# Fitting a nanobody to chorismate mutase

Burying a nonpolar surface is favorable, but burying a charge without a partner is costly. This mostly helical site on chorismate mutase from Peptoniphilus coxii poses both situations, mixing leucines and alanines with glutamates and arginines. All structures and binding effects here are computed rather than measured, and may be mistaken.

Target: MERLRMEIDAIDDDVIRLLEKRFALSRAIGEEKKKEKREVKDGKRETFILEKIEKLAPEYNGEIALLYARLFELSRGLQA

Starting nanobody: QVQLVESGGGVVQAGGSLRLSCAASGSISGIYVAAWYRQAPGNVRRLVAAIGRSPSSTNYEDSVRGRFTISRDNAENTVSLQMNSLKPEDTAIYYCNVLYLDSSDGLWYQSWGQGTQVTVSS

Numbering is sequential along each chain, not by an antibody scheme. Each mutant is made from, and compared with, the best binder so far, called the template.

## 1. R53H/W108D

Problem: Should R53H/W108D be considered a gain-of-binding mutant?

Solution: No, it is predicted to lose binding. In the template, Arg53 forms a salt bridge with target Glu54, while Trp108 lies against target Glu46 and Leu50 and hydrogen-bonds to Thr47. The mutant has no reliable placement. Losing either the charge or the large ring could be responsible.

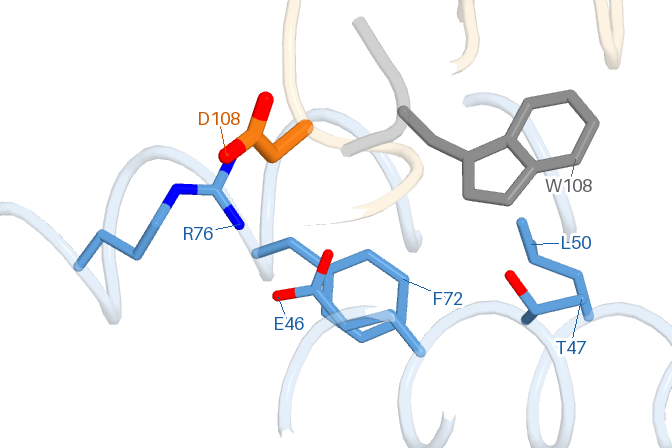
W108D near target Glu46, Thr47 and Leu50, with the old side chain gray, the new one orange and target residues blue. In every panel, a dashed line is a polar contact in that particular model; only those that persist from model to model count as bonds in the text.

## 2. V33A

Problem: Does V33A bind more or less avidly than the template?

Solution: More avidly, by prediction, so it becomes the template. Like valine, alanine in this CDR1 position touches target Gly62 and Leu66. Its smaller size may permit a closer fit: binder Tyr32 gains a hydrogen bond to the backbone of target Glu54, and binder Ala50 reaches target Glu63.

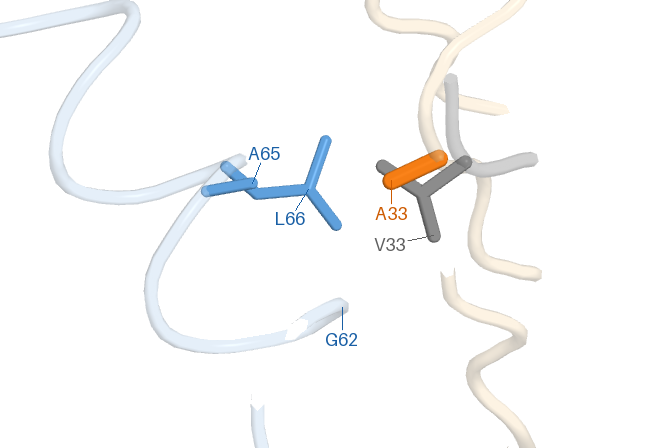
V33A near target Gly62, Ala65 and Leu66.

## 3. L99W

Problem: Characterise the binding outcome of L99W.

Solution: Predicted binding is greatly impaired. Leu99 in CDR3 rests on target Leu50, Ala65 and Ala69, whereas the mutant cannot be placed confidently. Tryptophan is probably too bulky for this nonpolar patch.

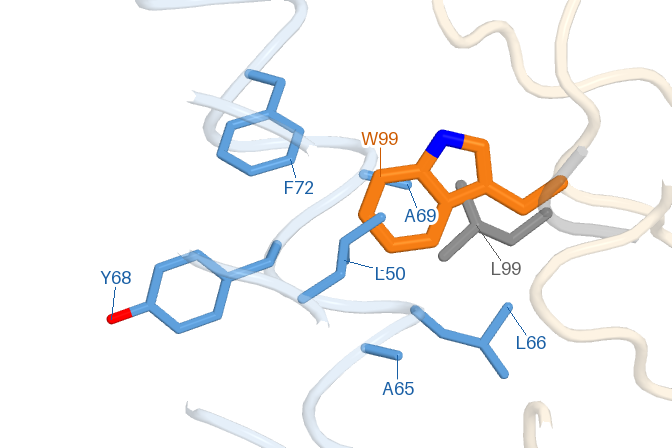
L99W near target Leu50, Ala65 and Ala69.

## 4. N59F/L107D/Y109Q/Q110W

Problem: Does N59F/L107D/Y109Q/Q110W affect binding?

Solution: It seems to: modelled binding weakens sharply. The edits replace Asn59, which hydrogen-bonds to target Glu63; Leu107, against target Asp42 and Arg76; Tyr109, grazing that arginine; and Gln110, which hydrogen-bonds to the backbone of target Leu66. No dependable pose emerges, and no single edit can be blamed.

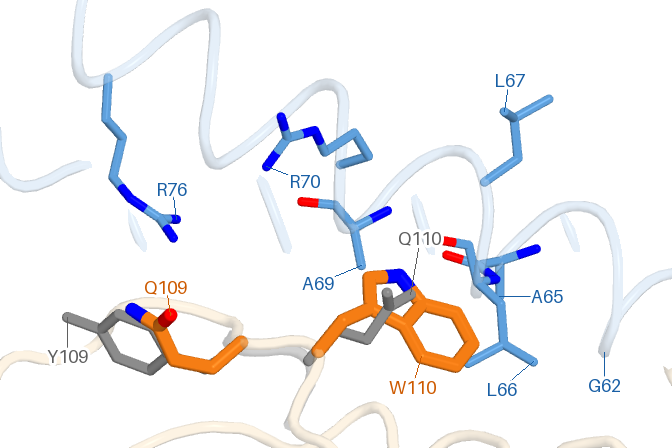
Q110W and Y109Q, laid onto the earlier design's pose, near target Leu66, Arg70 and Arg76.

## 5. S104D

Problem: Which binds more tightly, S104D or the template?

Solution: Neither; their predictions look equivalent, and the template stays. Neither serine nor aspartate at this CDR3 position touches the target consistently, so the added charge apparently has little to act on.

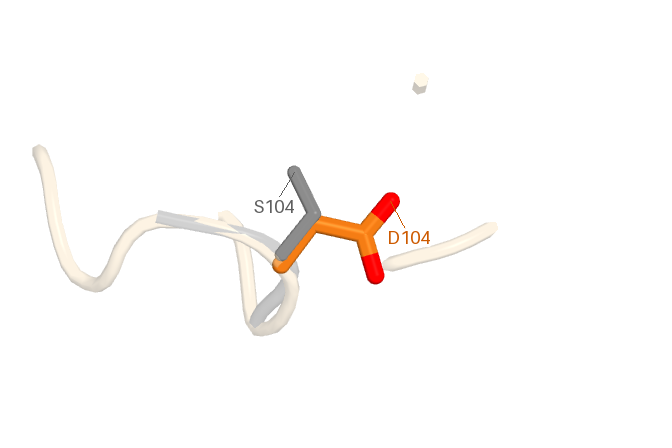
S104D, with no target residue close enough to draw.

## 6. A35T

Problem: How would A35T change engagement with the target?

Solution: It weakens predicted engagement. Binder Ala35 only brushes target Leu66, yet threonine leaves the pose uncertain. A branched, polar side chain may fit poorly there, though so light a contact explains little.

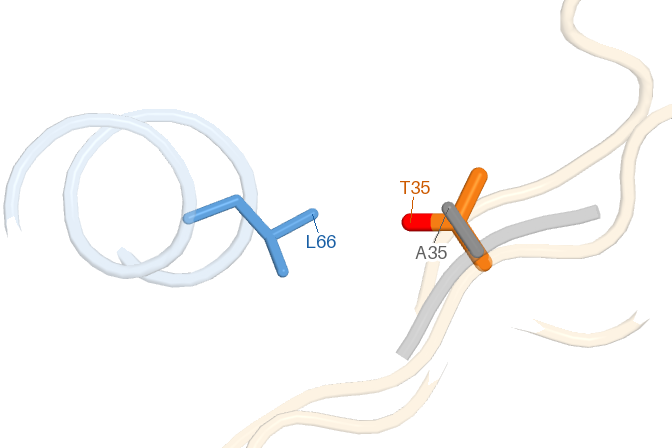
A35T near target Leu66.

## 7. L107S

Problem: Does L107S count as a gain-of-binding mutant?

Solution: No, predicted binding is neutral, and the edit is not kept. Leucine leans on target Asp42 and Arg76; serine merely grazes Lys41, Gly43 and Glu46. In this pose, leucine's contact with charged residues seems worth little.

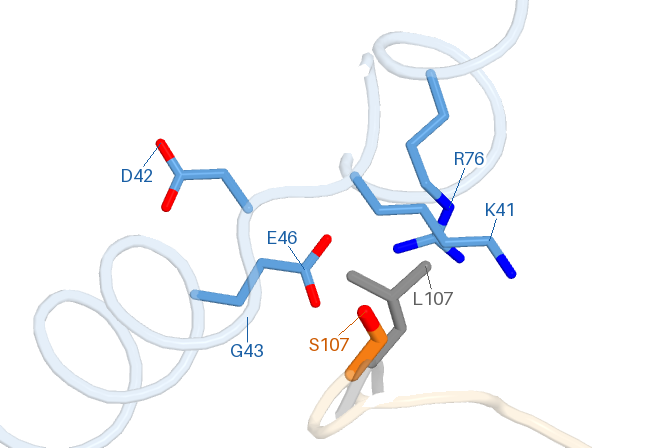
L107S near target Lys41, Asp42, Gly43, Glu46 and Arg76.

## 8. S57R

Problem: Is S57R a more or less avid binder than the template?

Solution: Less avid, in the model. Ser57 in CDR2 hydrogen-bonds to target Asn61; arginine bonds to the backbone of target Pro58 instead. Binder Asn59 also loses its packing against target Tyr60 and Glu63. Here the long side chain appears to disturb its neighbor without finding a salt bridge.

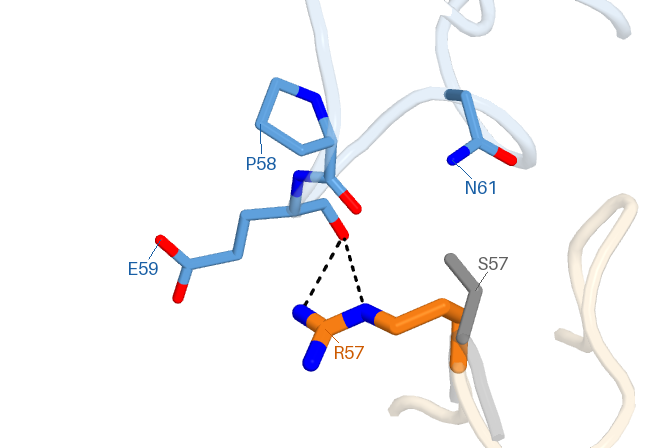
S57R near target Pro58, Glu59 and Asn61.

## 9. Y32R/N59K

Problem: Characterise the effect of Y32R/N59K on binding.

Solution: Computed binding is impaired. Tyr32 covers target Leu50 and Ala65 and hydrogen-bonds to the helix backbone, while Asn59 bonds to target Glu63. The mutant finds no convincing pose despite the nearby glutamates. Added positive charge may not make up for these fitted contacts, but the edits cannot be separated.

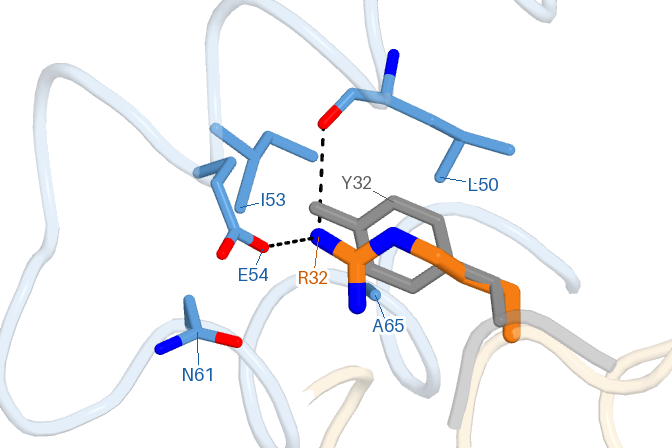
Y32R near target Leu50, Glu54 and Ala65.

## 10. R53M/N59H/S104D/Q110E

Problem: Tell me whether R53M/N59H/S104D/Q110E affects binding.

Solution: It seems to: predicted binding improves, and this becomes the template. Met53 retains arginine's contact with target Glu54 and adds packing on Ile53 and Asn61. His59 keeps a hydrogen bond to target Glu63, and Glu110 trades glutamine's backbone bond for a salt bridge with target Arg70. The pose shifts, turning binder Tyr32's hydrogen bonding to target Glu51. Asp104 still makes no lasting contact. The extra packing and charge pairing are plausible causes, but neither is isolated.

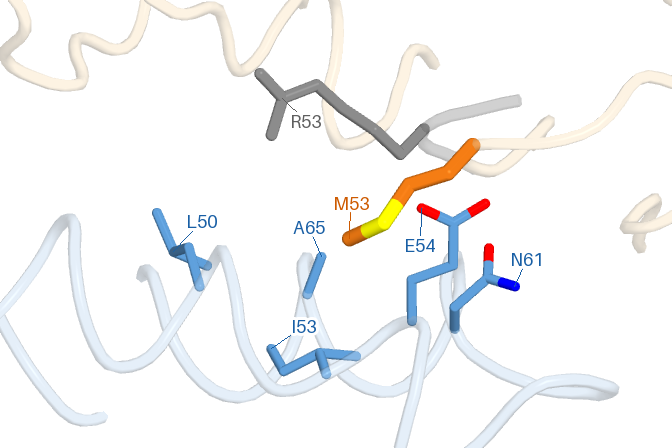
R53M near target Ile53, Glu54 and Asn61.

## 11. A33W

Problem: Compare A33W with the template: which binds more tightly?

Solution: The template is predicted to, by a wide margin. Tryptophan still touches target Gly62 and Leu66, but the binder moves: Tyr32 abandons target Glu51 for its earlier contacts, and Met53 loses target Ile53. The large ring probably forces a poorer fit.

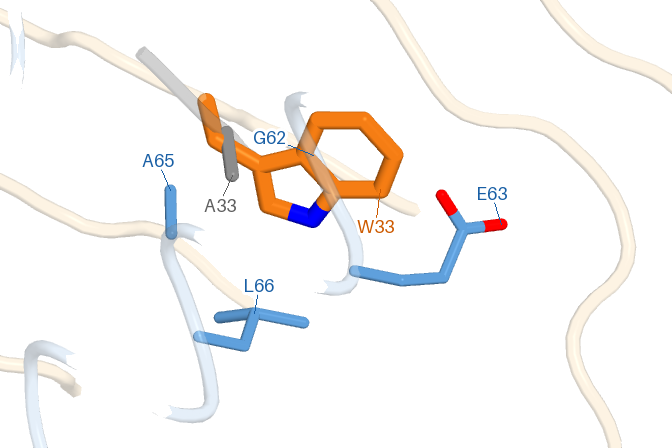
A33W near target Gly62 and Leu66.

## 12. G30R/S57R

Problem: How would G30R/S57R alter engagement?

Solution: It strengthens modelled engagement, and both edits enter the template. Gly30 has no steady contact, whereas Arg30 forms salt bridges with target Glu51 and Glu54. Arg57 gives up serine's bond to target Asn61, but lies along Glu59 and Tyr60 and pairs with Glu63. S57R alone fared worse earlier, so either the shifted pose and new neighbors suit it better, or Arg30 carries the gain.

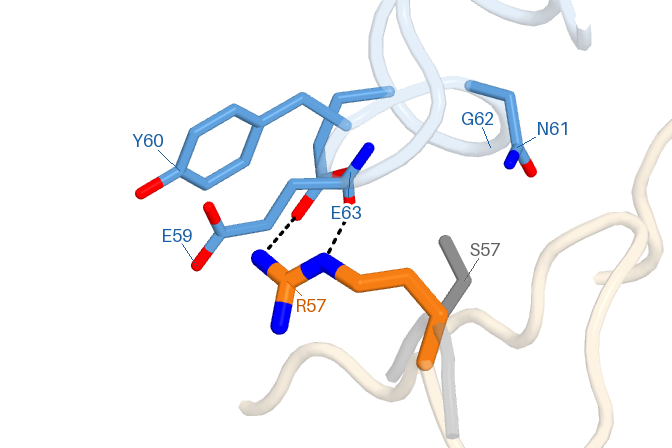
S57R near target Glu59, Tyr60 and Glu63.

## 13. A33P

Problem: Should A33P be classed as a gain-of-binding mutant?

Solution: No, a large loss is predicted. Alanine sits against target Gly62 and Leu66, while proline yields no trustworthy pose. Proline is compact, but it restricts the backbone and removes an amide hydrogen, which may distort CDR1.

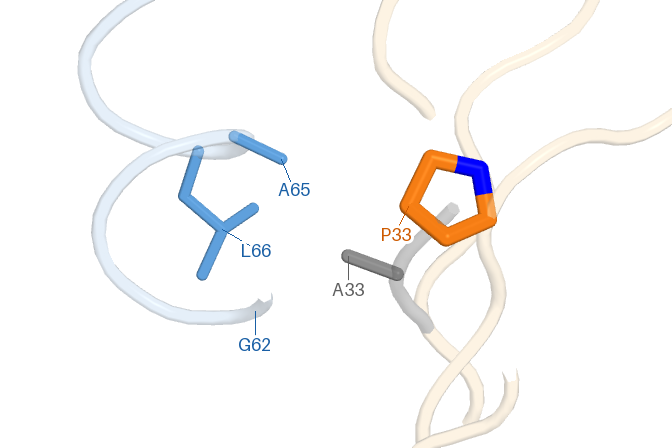
A33P near target Gly62, Ala65 and Leu66.

## 14. S54G

Problem: Does S54G bind less or more avidly than the template?

Solution: More avidly, as computed, making it the new template. Serine only skims target Asn61, and glycine only skims target Glu54. However, binder Arg57 now bonds backbone to backbone with target Glu59. Glycine's flexibility may let CDR2 settle into that arrangement.

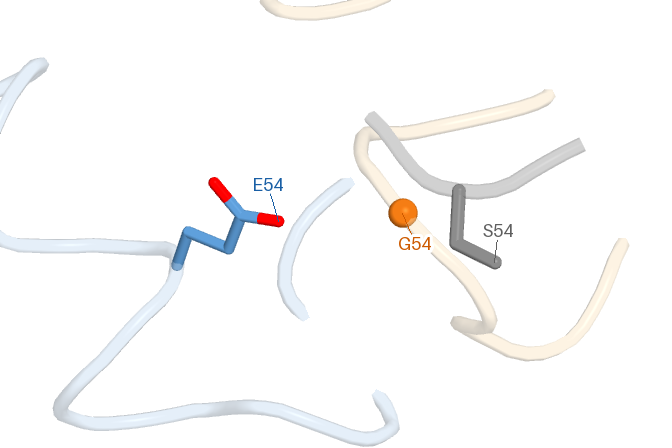
S54G near target Glu54.

## 15. G54H/L107S

Problem: Characterise the binding outcome of G54H/L107S.

Solution: Predicted binding is impaired. His54 hardly reaches target Asn61, and binder Arg57 loses its backbone pairing with target Glu59. Ser107 makes only glancing contact where leucine rests on target Gly43 and Lys44. Either edit could contribute.

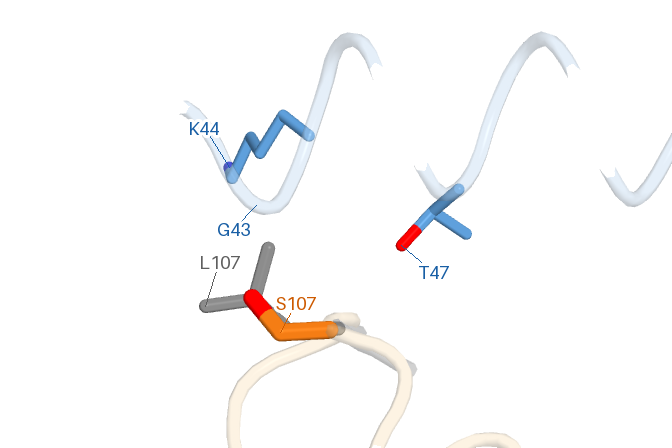
L107S near target Gly43, Lys44 and Thr47.

## 16. L107S

Problem: Does L107S alone affect this template's binding?

Solution: It seems to: predicted binding weakens. Leucine's packing on target Gly43 and Lys44 gives way to faint contacts with these residues and Thr47. The same edit was neutral when leucine faced target Asp42 and Arg76, suggesting that its value depends on where the loop sits.

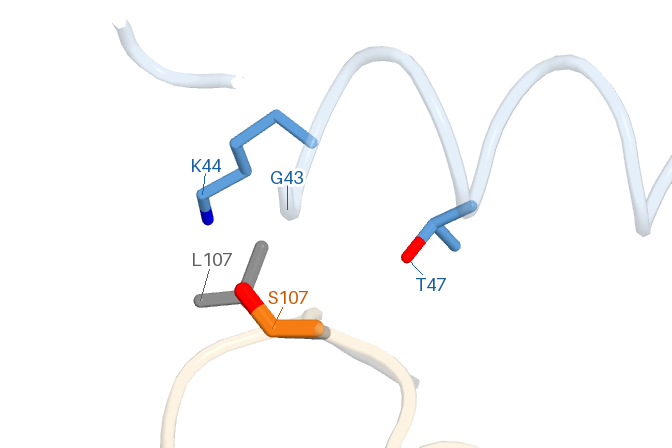
L107S beside target Gly43, Lys44 and Thr47.

## What this target wants

The best design is the mutant from trial 14, carrying G30R/V33A/R53M/S54G/S57R/N59H/S104D/Q110E. Its interface is confidently modelled, and it is predicted to bind far better than the start.

Final nanobody: QVQLVESGGGVVQAGGSLRLSCAASGSISRIYAAAWYRQAPGNVRRLVAAIGMGPSRTHYEDSVRGRFTISRDNAENTVSLQMNSLKPEDTAIYYCNVLYLDSDDGLWYESWGQGTQVTVSS

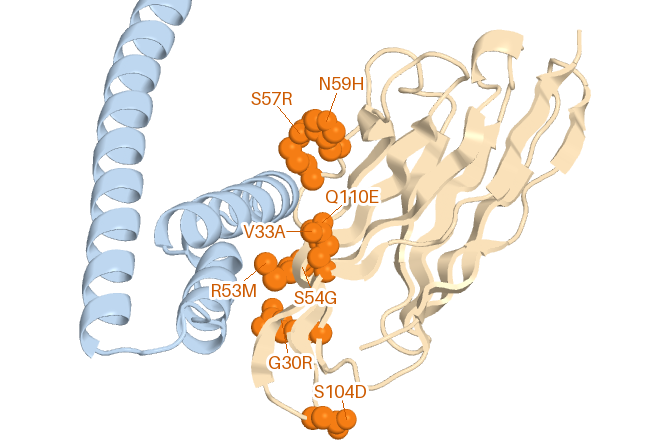
The final complex, with the target pale blue, the binder pale orange and side chains that differ from the start as orange spheres.

The predictions favor a closely fitted nonpolar center. Small alanines at binder positions 33 and 35 meet target Leu66, and Leu99 covers target Ala65, Leu66 and Ala69. Aromatic Tyr32 and Trp108 combine packing on target Leu50 with hydrogen bonds. Met53 lies against target Ile53, and Leu107 against target Gly43 and Lys44.

Around that center, they favor matched polar partners: binder Arg30 for target Glu51 and Glu54, binder Glu110 for target Arg70, and binder His59 for target Glu63. These arrived in combinations, so their individual worth is uncertain. Glycine at binder position 54 appears to help Arg57 pair with the target backbone, while position 104 seems indifferent to serine or aspartate.

The predictions argue against bulk at binder positions 33 and 99, proline at 33, threonine at 35 and, in the final pose, serine at 107. Mutants that replace Tyr32 or Trp108 with charged residues also fare worse, though each carries another edit.